Researcher: The target is plastocyanin from Pseudomonadota, with this sequence: MSTRGSNRRRLGALLFAAAAGLLLSPLRADAQAAEVRIQDYTFAPAEITVKAGTTVKWTNAEKRASHSILFTGVGGFESDRFFPDESWERRFDKPGRYPYTCGPHPEMKGLVVVTP

The starting minibinder is: QPEAIRRRNIRLAAHFQKVFQRELGQWLAENPEDPPEEEIIMAVIRRMEDLFDDDMVDMLVEFVNSPDYDPSSEMGKILAMFVRHMLELRAARQ

Here is the predicted structure of the unmutated complex.
């Protein structure tokens, strides 16, 4: 009994050790957010139109690259980097055009259009 | 900003832990054998080779050389094994 499965069982305990902080991960039920997918160094869709008050979610669907969202307009800012399978969100309350790039990849261009 | 870099690197270490746990779970489901733990860990690490680019590996190197890194923890030891493996692969490409 001491040798069969013991390595697998001990390592399997690692599946539970890190979960505490991640139990607060975004709920699976928040599928209503407007979404931009990041893959192959592109934003899809490159232009998204939403009503004021909408939260837009960027999901990093890359296999191995990190990204950020750098808003280039007046008063712009850059999100923290987010890694594969991570997401970043922003609520847009004011109508307008919000051009952005990825900070480390300025050739990656996107636009959020916010309607009243 | 040094504090923003520190926080970013801590988040990447947490991302590494999540990825390792996912890949370990998949490996355990697919493999009924019970080899030595080091062989299991390395098999999981090999599954992860394509999941971290050189930029992310460099951030993890910064983390393992920082006061935030705990070399005595189980996940800390696994992270050091991963970083060493990825740097060896990088050296082999050059």
């Amino acid at each position: 009994m001491s040798t069969r499965g013991s390595n697998r069982r001990r390592l399997g305990a690692l599946l539970f050790a890190a979960a505490a902080g991640l139990l607060l991960s975004p709920l699976r039920a928040d599928a209503q957010a407007a979404e931009v997918r990041i893959q192959d160094y592109t934003f899809a869709p490159a232009e998204i139109t939403v009503k004021a008050g909408t939260t837009v979610k960027w999901t990093n669907a890359e296999k191995r690259a990190s990204h950020s969202i750098l808003f280039t307009g007046v008063g712009g800012f850059e999100s923290d980097r987010f890694f594969p399978d991570e997401s970043w969100e922003r609520r847009f309350d004011k109508p307008g055009r919000y051009p952005y790039t990825c900070g480390p990849h300025p050739e990656m261009k996107g636009l959020v259009v916010v309607t009243p | 900003q040094p504090e923003a870099i520190r926080r970013r690197n801590i988040r990447l270490a947490a991302h590494f832990q999540k990825v390792f746990q996912r890949e370990l779970g998949q490996w355990l489901a697919e493999n009924p054998e019970d080899p030595p733990e080091e062989e299991i860990i390395m098999a999981v690490i090999r599954r992860m080779e394509d999941l971290f680019d050189d930029d992310m590996v460099d951030m993890l190197v910064e983390f393992v050389n920082s006061p935030d890194y705990d070399p005595s923890s189980e996940m800390g030891k696994i992270l050091a094994m991963f970083v060493r493996h990825m740097l060896e692969l990088r050296a082999a490409r050059q």

Modeller: All the structures and effects discussed here come from computation, and none from experiment.

Researcher: The first candidate puts p.Asp50Gln and p.Asp53Glu in the binder's loop before helix 3. What happens?

Modeller: Predicted affinity is about the same, so the starting design stays. Gln50 trades a salt bridge with target Lys63 for a backbone hydrogen bond to target Arg64. Glu53 loses a backbone pairing with that arginine but hydrogen-bonds to target Tyr41. The gains and losses may cancel.

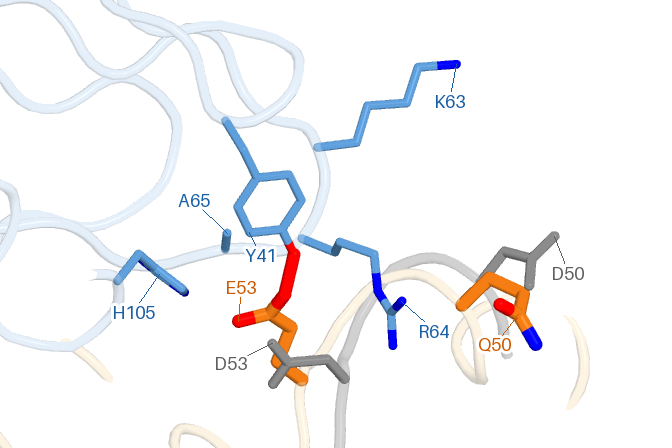
Substitutions p.Asp50Gln and p.Asp53Glu are shown with old side chains in gray, new ones in orange, and target residues, including Tyr41, Lys63 and Arg64, in blue. The close-ups each come from a single predicted structure, whose polar contacts are dashed; the text counts only contacts that most of the models share.

Researcher: What about p.Glu33His with p.Asp50Leu, both in binder loops?

Modeller: The pair lowers predicted affinity, and the binder cannot be placed reliably. Glu33 had a backbone hydrogen bond to target Arg8, and Asp50 paired with target Lys63. Leucine cannot form that salt bridge, but neither could glutamine, so its loss is an incomplete explanation. Either substitution could be responsible.

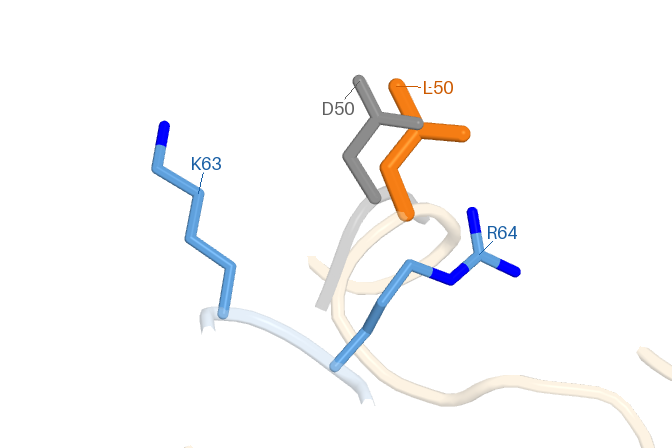
Substitution p.Asp50Leu is shown with target Lys63 and Arg64.

Researcher: How does p.Met56Ile, in the binder's helix 3, fare?

Modeller: Predicted affinity is much higher, making this the best design so far. Methionine lay against target Arg64, Ala65, Phe83 and Pro84, whereas isoleucine sits on Ala65, Ser66 and Phe83. Binder Asp50 and Asp53 gain hydrogen bonds to target Arg64 and Tyr41, respectively. Binder Arg7 gains a salt bridge with target Asp80, and binder Arg8 no longer crowds the like-charged target Arg81. A compact, branched hydrophobic residue may let the surrounding surface settle better.

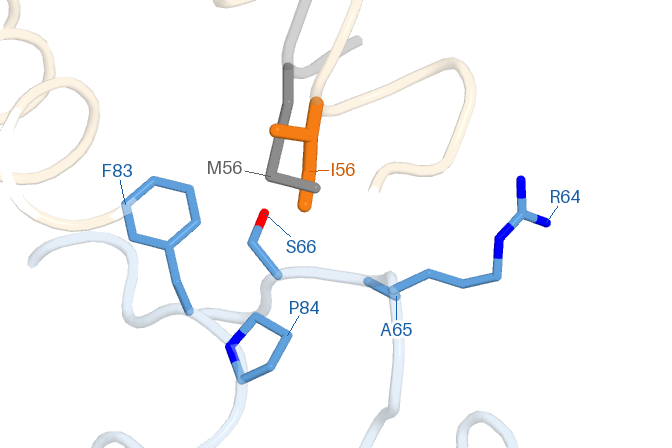
Substitution p.Met56Ile appears among target Arg64, Ala65, Ser66, Phe83 and Pro84.

Researcher: With Ile56 carried forward, what do p.Asp53Glu and p.Ile56Thr do together?

Modeller: They give lower predicted affinity. Threonine keeps contact with target Phe83 but loses Ala65 and Ser66, while Glu53 loses the backbone pairing with target Arg64. Threonine is branched like isoleucine but smaller and polar, so it may fill the site poorly, though this candidate cannot separate the two effects.

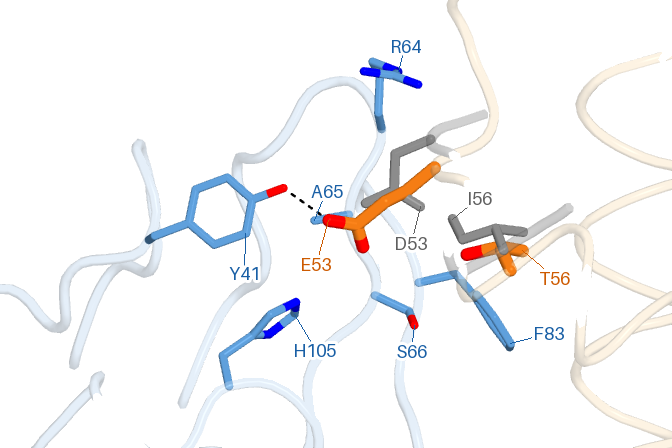
Substitutions p.Asp53Glu and p.Ile56Thr are drawn with target Tyr41, Arg64, Ala65, Ser66 and Phe83.

Researcher: And p.Phe52Glu, in the loop before helix 3?

Modeller: Predicted affinity is far lower, with no dependable model of the complex. Phe52 made a backbone hydrogen bond to target Arg64, which glutamate could in principle keep, so that contact does not explain the result. The aromatic ring may support the loop's shape in a way a charged side chain cannot.

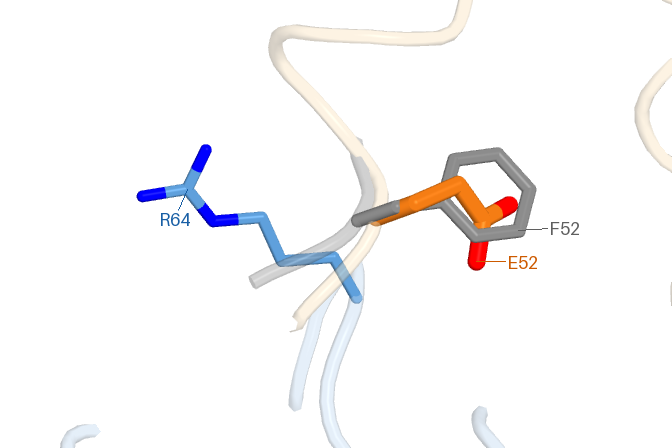
Substitution p.Phe52Glu is shown beside target Arg64.

Researcher: What does p.Asp53Glu do by itself?

Modeller: It lowers predicted affinity. Glu53 keeps the hydrogen bond to target Tyr41 and the backbone pairing with Arg64, but its packing shifts from that arginine to the tyrosine, and binder Asp50 loses its salt bridge with target Lys63. The extra methylene may unsettle the loop. This also means threonine need not account for the earlier pair's decline.

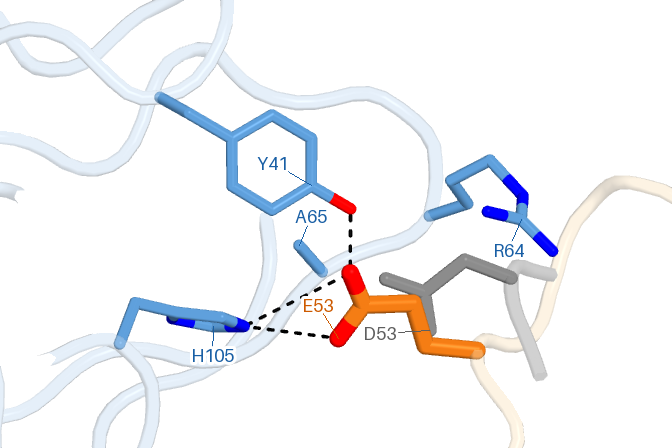
Substitution p.Asp53Glu appears with target Tyr41, Arg64, Ala65 and His105.

Researcher: Back in helix 3, how does p.Ile56Phe compare?

Modeller: Predicted affinity is lower than with isoleucine. The ring retains target Ala65, Ser66 and Phe83 and also reaches Arg64 and Pro84, yet the salt bridge from binder Asp50 to target Lys63 disappears. Touching more of the target need not mean fitting better, and the bulk may displace the neighbouring loop.

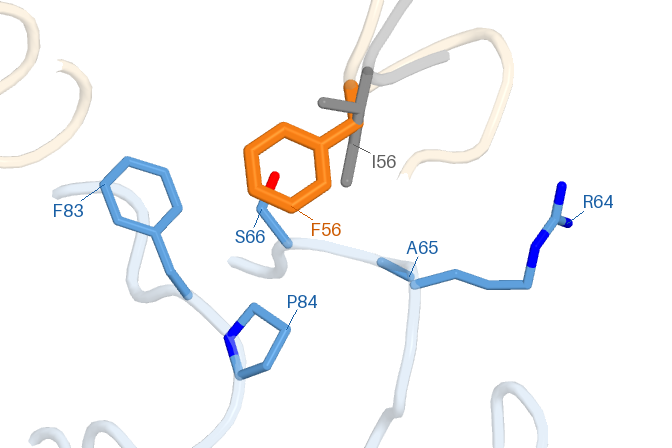
Substitution p.Ile56Phe is drawn among target Arg64, Ala65, Ser66, Phe83 and Pro84.

Researcher: What comes of p.Leu51Glu in that loop?

Modeller: The result is lower predicted affinity. Leucine rested against target Lys63, while glutamate only grazes Lys63 and Arg64. An acid near two basic residues looks attractive, but no salt bridge forms. It may instead add unhelpful charge between binder Asp50 and Asp53.

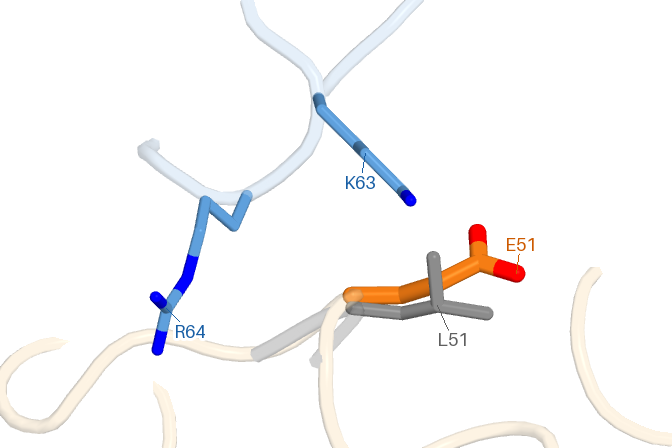
Substitution p.Leu51Glu is shown with target Lys63 and Arg64.

Researcher: Suppose the same loop takes p.Leu51Ile and p.Phe52Leu.

Modeller: Predicted affinity is much lower, and the binder's placement becomes uncertain. The original residues contacted target Lys63 and Arg64, and keeping both hydrophobic is evidently not enough. Losing the Phe52 ring is a plausible cause, given the glutamate result there, but Ile51 could contribute.

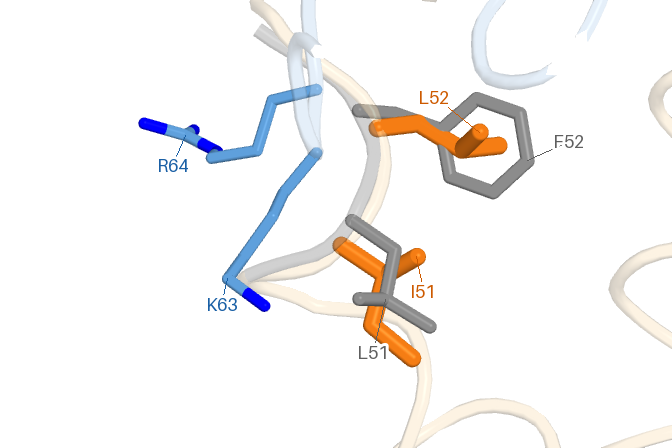
Substitutions p.Leu51Ile and p.Phe52Leu appear beside target Lys63 and Arg64.

Researcher: What about the loop substitution p.Asp53Pro?

Modeller: This candidate has far lower predicted affinity and no trustworthy bound arrangement. Asp53 hydrogen-bonded to target Tyr41 and paired backbone to backbone with target Arg64. Proline lacks both the carboxylate and the backbone amide hydrogen, and it restricts loop geometry, so it probably disrupts those interactions.

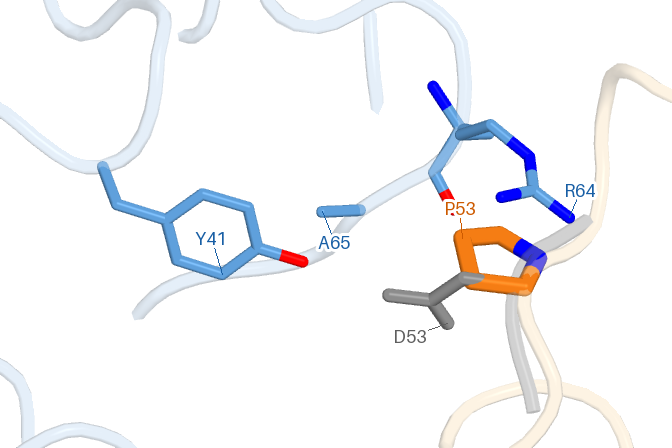
Substitution p.Asp53Pro is laid onto the earlier design's pose beside target Tyr41, Arg64 and Ala65.

Researcher: How do p.Leu28Gln in helix 1 and p.Ile56Asn in helix 3 fare?

Modeller: Together they lower predicted affinity. Leu28 had packing and a backbone hydrogen bond with target Arg8, while Gln28 makes no lasting contact. Asn56 hydrogen-bonds to the backbone of target Arg64 but gives up isoleucine's packing. Both exchange hydrophobic contact for polarity, and either could carry the cost.

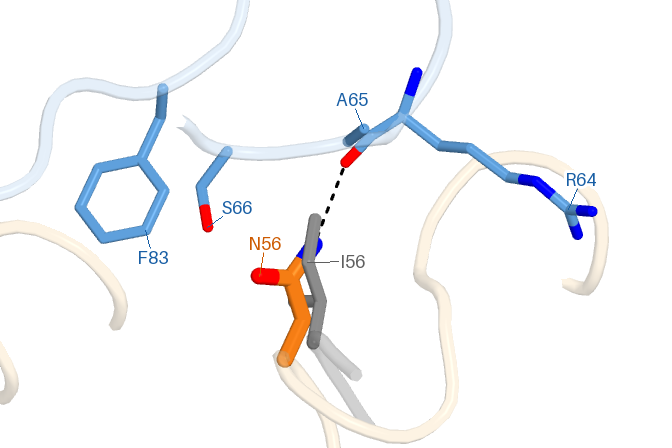
Substitution p.Ile56Asn is drawn with target Arg64, Ala65, Ser66 and Phe83.

Researcher: And the loop substitutions p.Glu33Ile and p.Leu51Gln?

Modeller: Predicted affinity is essentially unchanged, and neither is kept. Ile33 preserves the backbone hydrogen bond to target Arg8, which need not depend on side chain identity. Gln51 only brushes target Lys63 and Arg64, as Glu51 did. That suggests glutamate's charge mattered more than the lost leucine packing, although Ile33 could be compensating here.

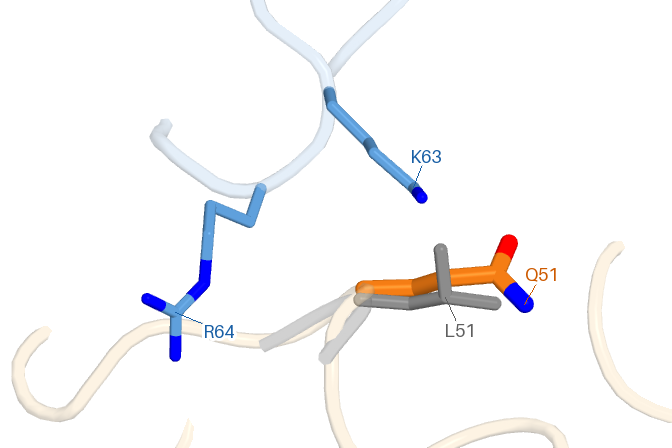
Substitution p.Leu51Gln is shown beside target Lys63 and Arg64.

Researcher: What if p.Phe52Glu comes with p.Met59Trp in helix 3?

Modeller: Predicted affinity is far lower, and no reliable complex emerges. Met59 lay against target Arg81 and Phe83. Since p.Phe52Glu alone behaves similarly, this shows that tryptophan does not rescue it, but says little about tryptophan itself.

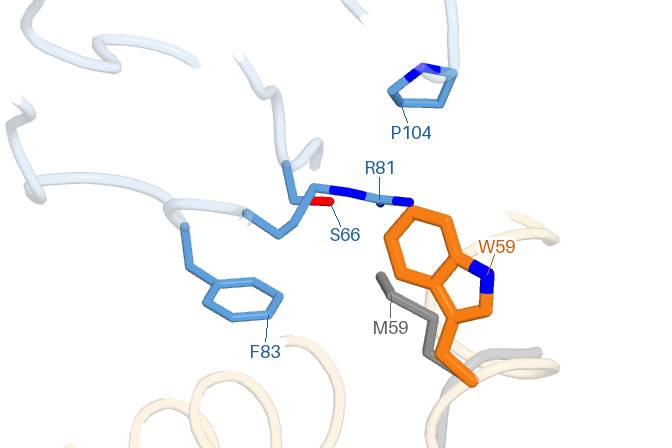
Substitution p.Met59Trp is overlaid on the earlier design's pose with target Ser66, Arg81, Phe83 and Pro104.

Researcher: In helix 2, what does p.Glu37Trp do?

Modeller: It makes predicted affinity much lower and leaves the binding geometry unresolved. Glu37 formed a salt bridge with target Arg10 and lay against target Leu11. Tryptophan removes the complementary charge and adds a large ring, and either change might disturb the fit against this target helix.

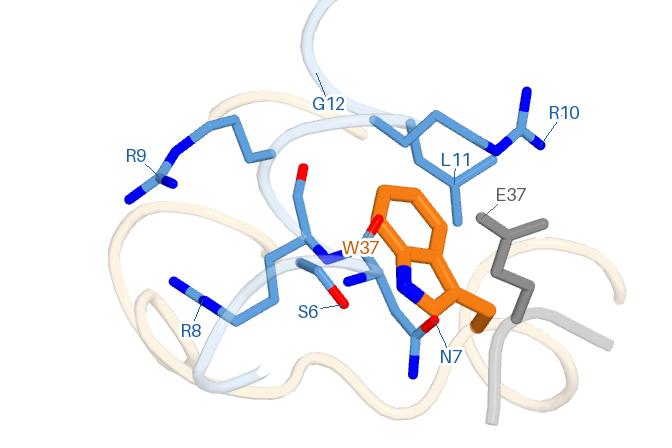
Substitution p.Glu37Trp is laid onto the earlier design's pose near target Asn7, Arg10 and Leu11.

Researcher: How about p.Asp55Glu, in helix 3?

Modeller: Predicted affinity is higher, and Glu55 joins Ile56 in the best design so far. Aspartate formed a salt bridge with target Arg81, while glutamate instead lies against target His105 and hydrogen-bonds to it. The charge is the same, so the added reach probably helps. The same exchange was unfavorable at binder position 53, showing how much the setting matters.

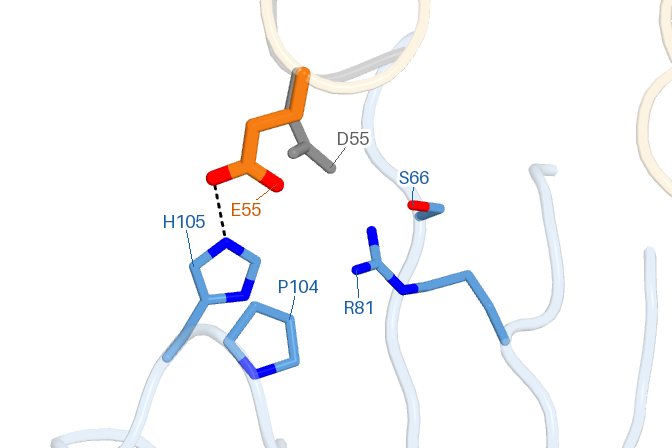
Substitution p.Asp55Glu appears with target Ser66, Arg81, Pro104 and His105.

Researcher: What follows from p.Leu12Ala in helix 1 and p.Asp34Ser in the loop after it?

Modeller: The pair gives higher predicted affinity, and both are carried forward. Ala12 still touches target Phe83. Asp34 hydrogen-bonded to the target backbone at Gly5, Ser6 and Arg8, whereas Ser34 bonds to it at Arg4. Binder Lys18 gains a salt bridge with target Glu86, although binder Glu55 loses its bond to target His105 and binder Arg8 again approaches target Arg81. Smaller side chains may allow a favorable shift, but neither can be credited alone.

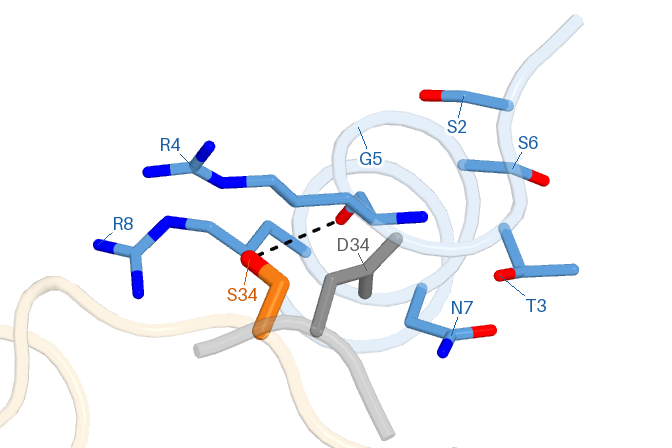
Substitution p.Asp34Ser is drawn with the target stretch from Ser2 to Arg8.

Researcher: At that loop position, what does p.Ser34Trp do?

Modeller: Predicted affinity stays about level, so serine remains. Tryptophan gives up the bond to target Arg4 and lies against target Asn7, Arg8 and Leu11. Meanwhile, binder Leu28, Asn31 and Glu33 lose their backbone hydrogen bonds to target Arg8. The new packing may offset the lost polar contacts.

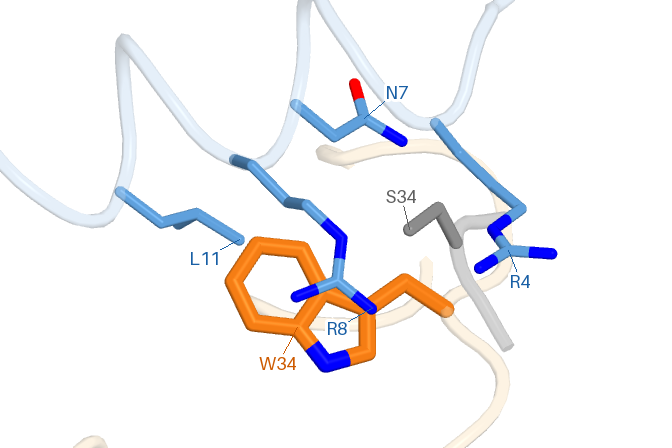
Substitution p.Ser34Trp is shown with target Arg4, Asn7, Arg8 and Leu11.

Researcher: And p.Arg8Val, in the binder's helix 1?

Modeller: Predicted affinity is lower. Valine still touches target Arg81 and removes the meeting of like charges, while binder Gln21 loses its packing against target Leu14. The local contacts do not explain the decline, and relieving an apparent repulsion does not guarantee a gain.

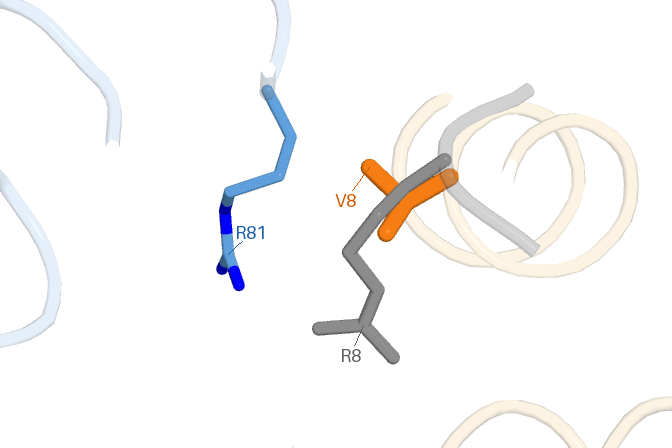
Binder substitution p.Arg8Val appears beside target Arg81.

Researcher: Which design is best overall?

Modeller: The one carrying p.Leu12Ala, p.Asp34Ser, p.Asp55Glu and p.Met56Ile. Its predicted affinity is much higher than the starting design's, and its interface is modelled with confidence. Its sequence is: QPEAIRRRNIRAAAHFQKVFQRELGQWLAENPESPPEEEIIMAVIRRMEDLFDDEIVDMLVEFVNSPDYDPSSEMGKILAMFVRHMLELRAARQ

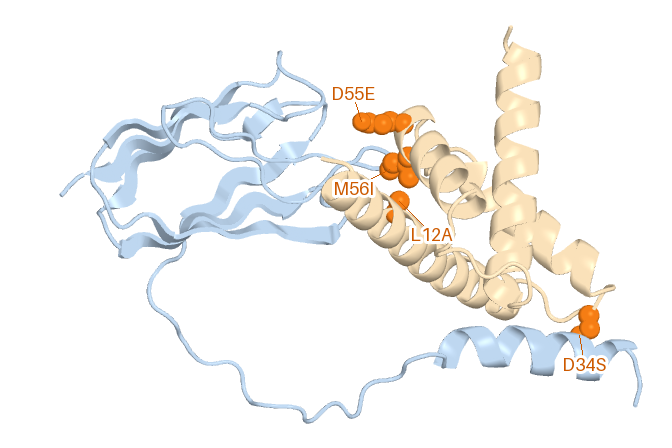
The whole final complex is shown with the target in pale blue, the binder in pale orange, and side chains that differ from the start as orange spheres.

Researcher: What does this target want from a binder?

Modeller: The predictions favor engaging two regions. Against target Ala65, Ser66 and Phe83, they favor a compact, branched hydrophobic residue at binder position 56, with isoleucine ahead of methionine and phenylalanine. Binder Ala12, His15 and Met59 also cover that target Phe83. Along target Arg64, the binder loop does best with aromatic Phe52 and short, acidic Asp53. Binder position 55 prefers the longer glutamate, which pairs with target Arg81 in the final model.

At the target's N-terminal helix, the favored design sets acidic Glu37 against target Arg10, and hydrophobic Leu24, Ile40 and Ile41 around target Leu11. Binder Leu28 and the following loop hold target Arg8 through backbone hydrogen bonds, while position 34 accepts serine or tryptophan.

In the binder, the predictions argue against replacing Phe52, putting proline or glutamate at 53, adding an acid at 51, placing tryptophan at 37, or exchanging Arg8 for valine. Polar residues at 56 also look unfavorable, though they appear only alongside other substitutions.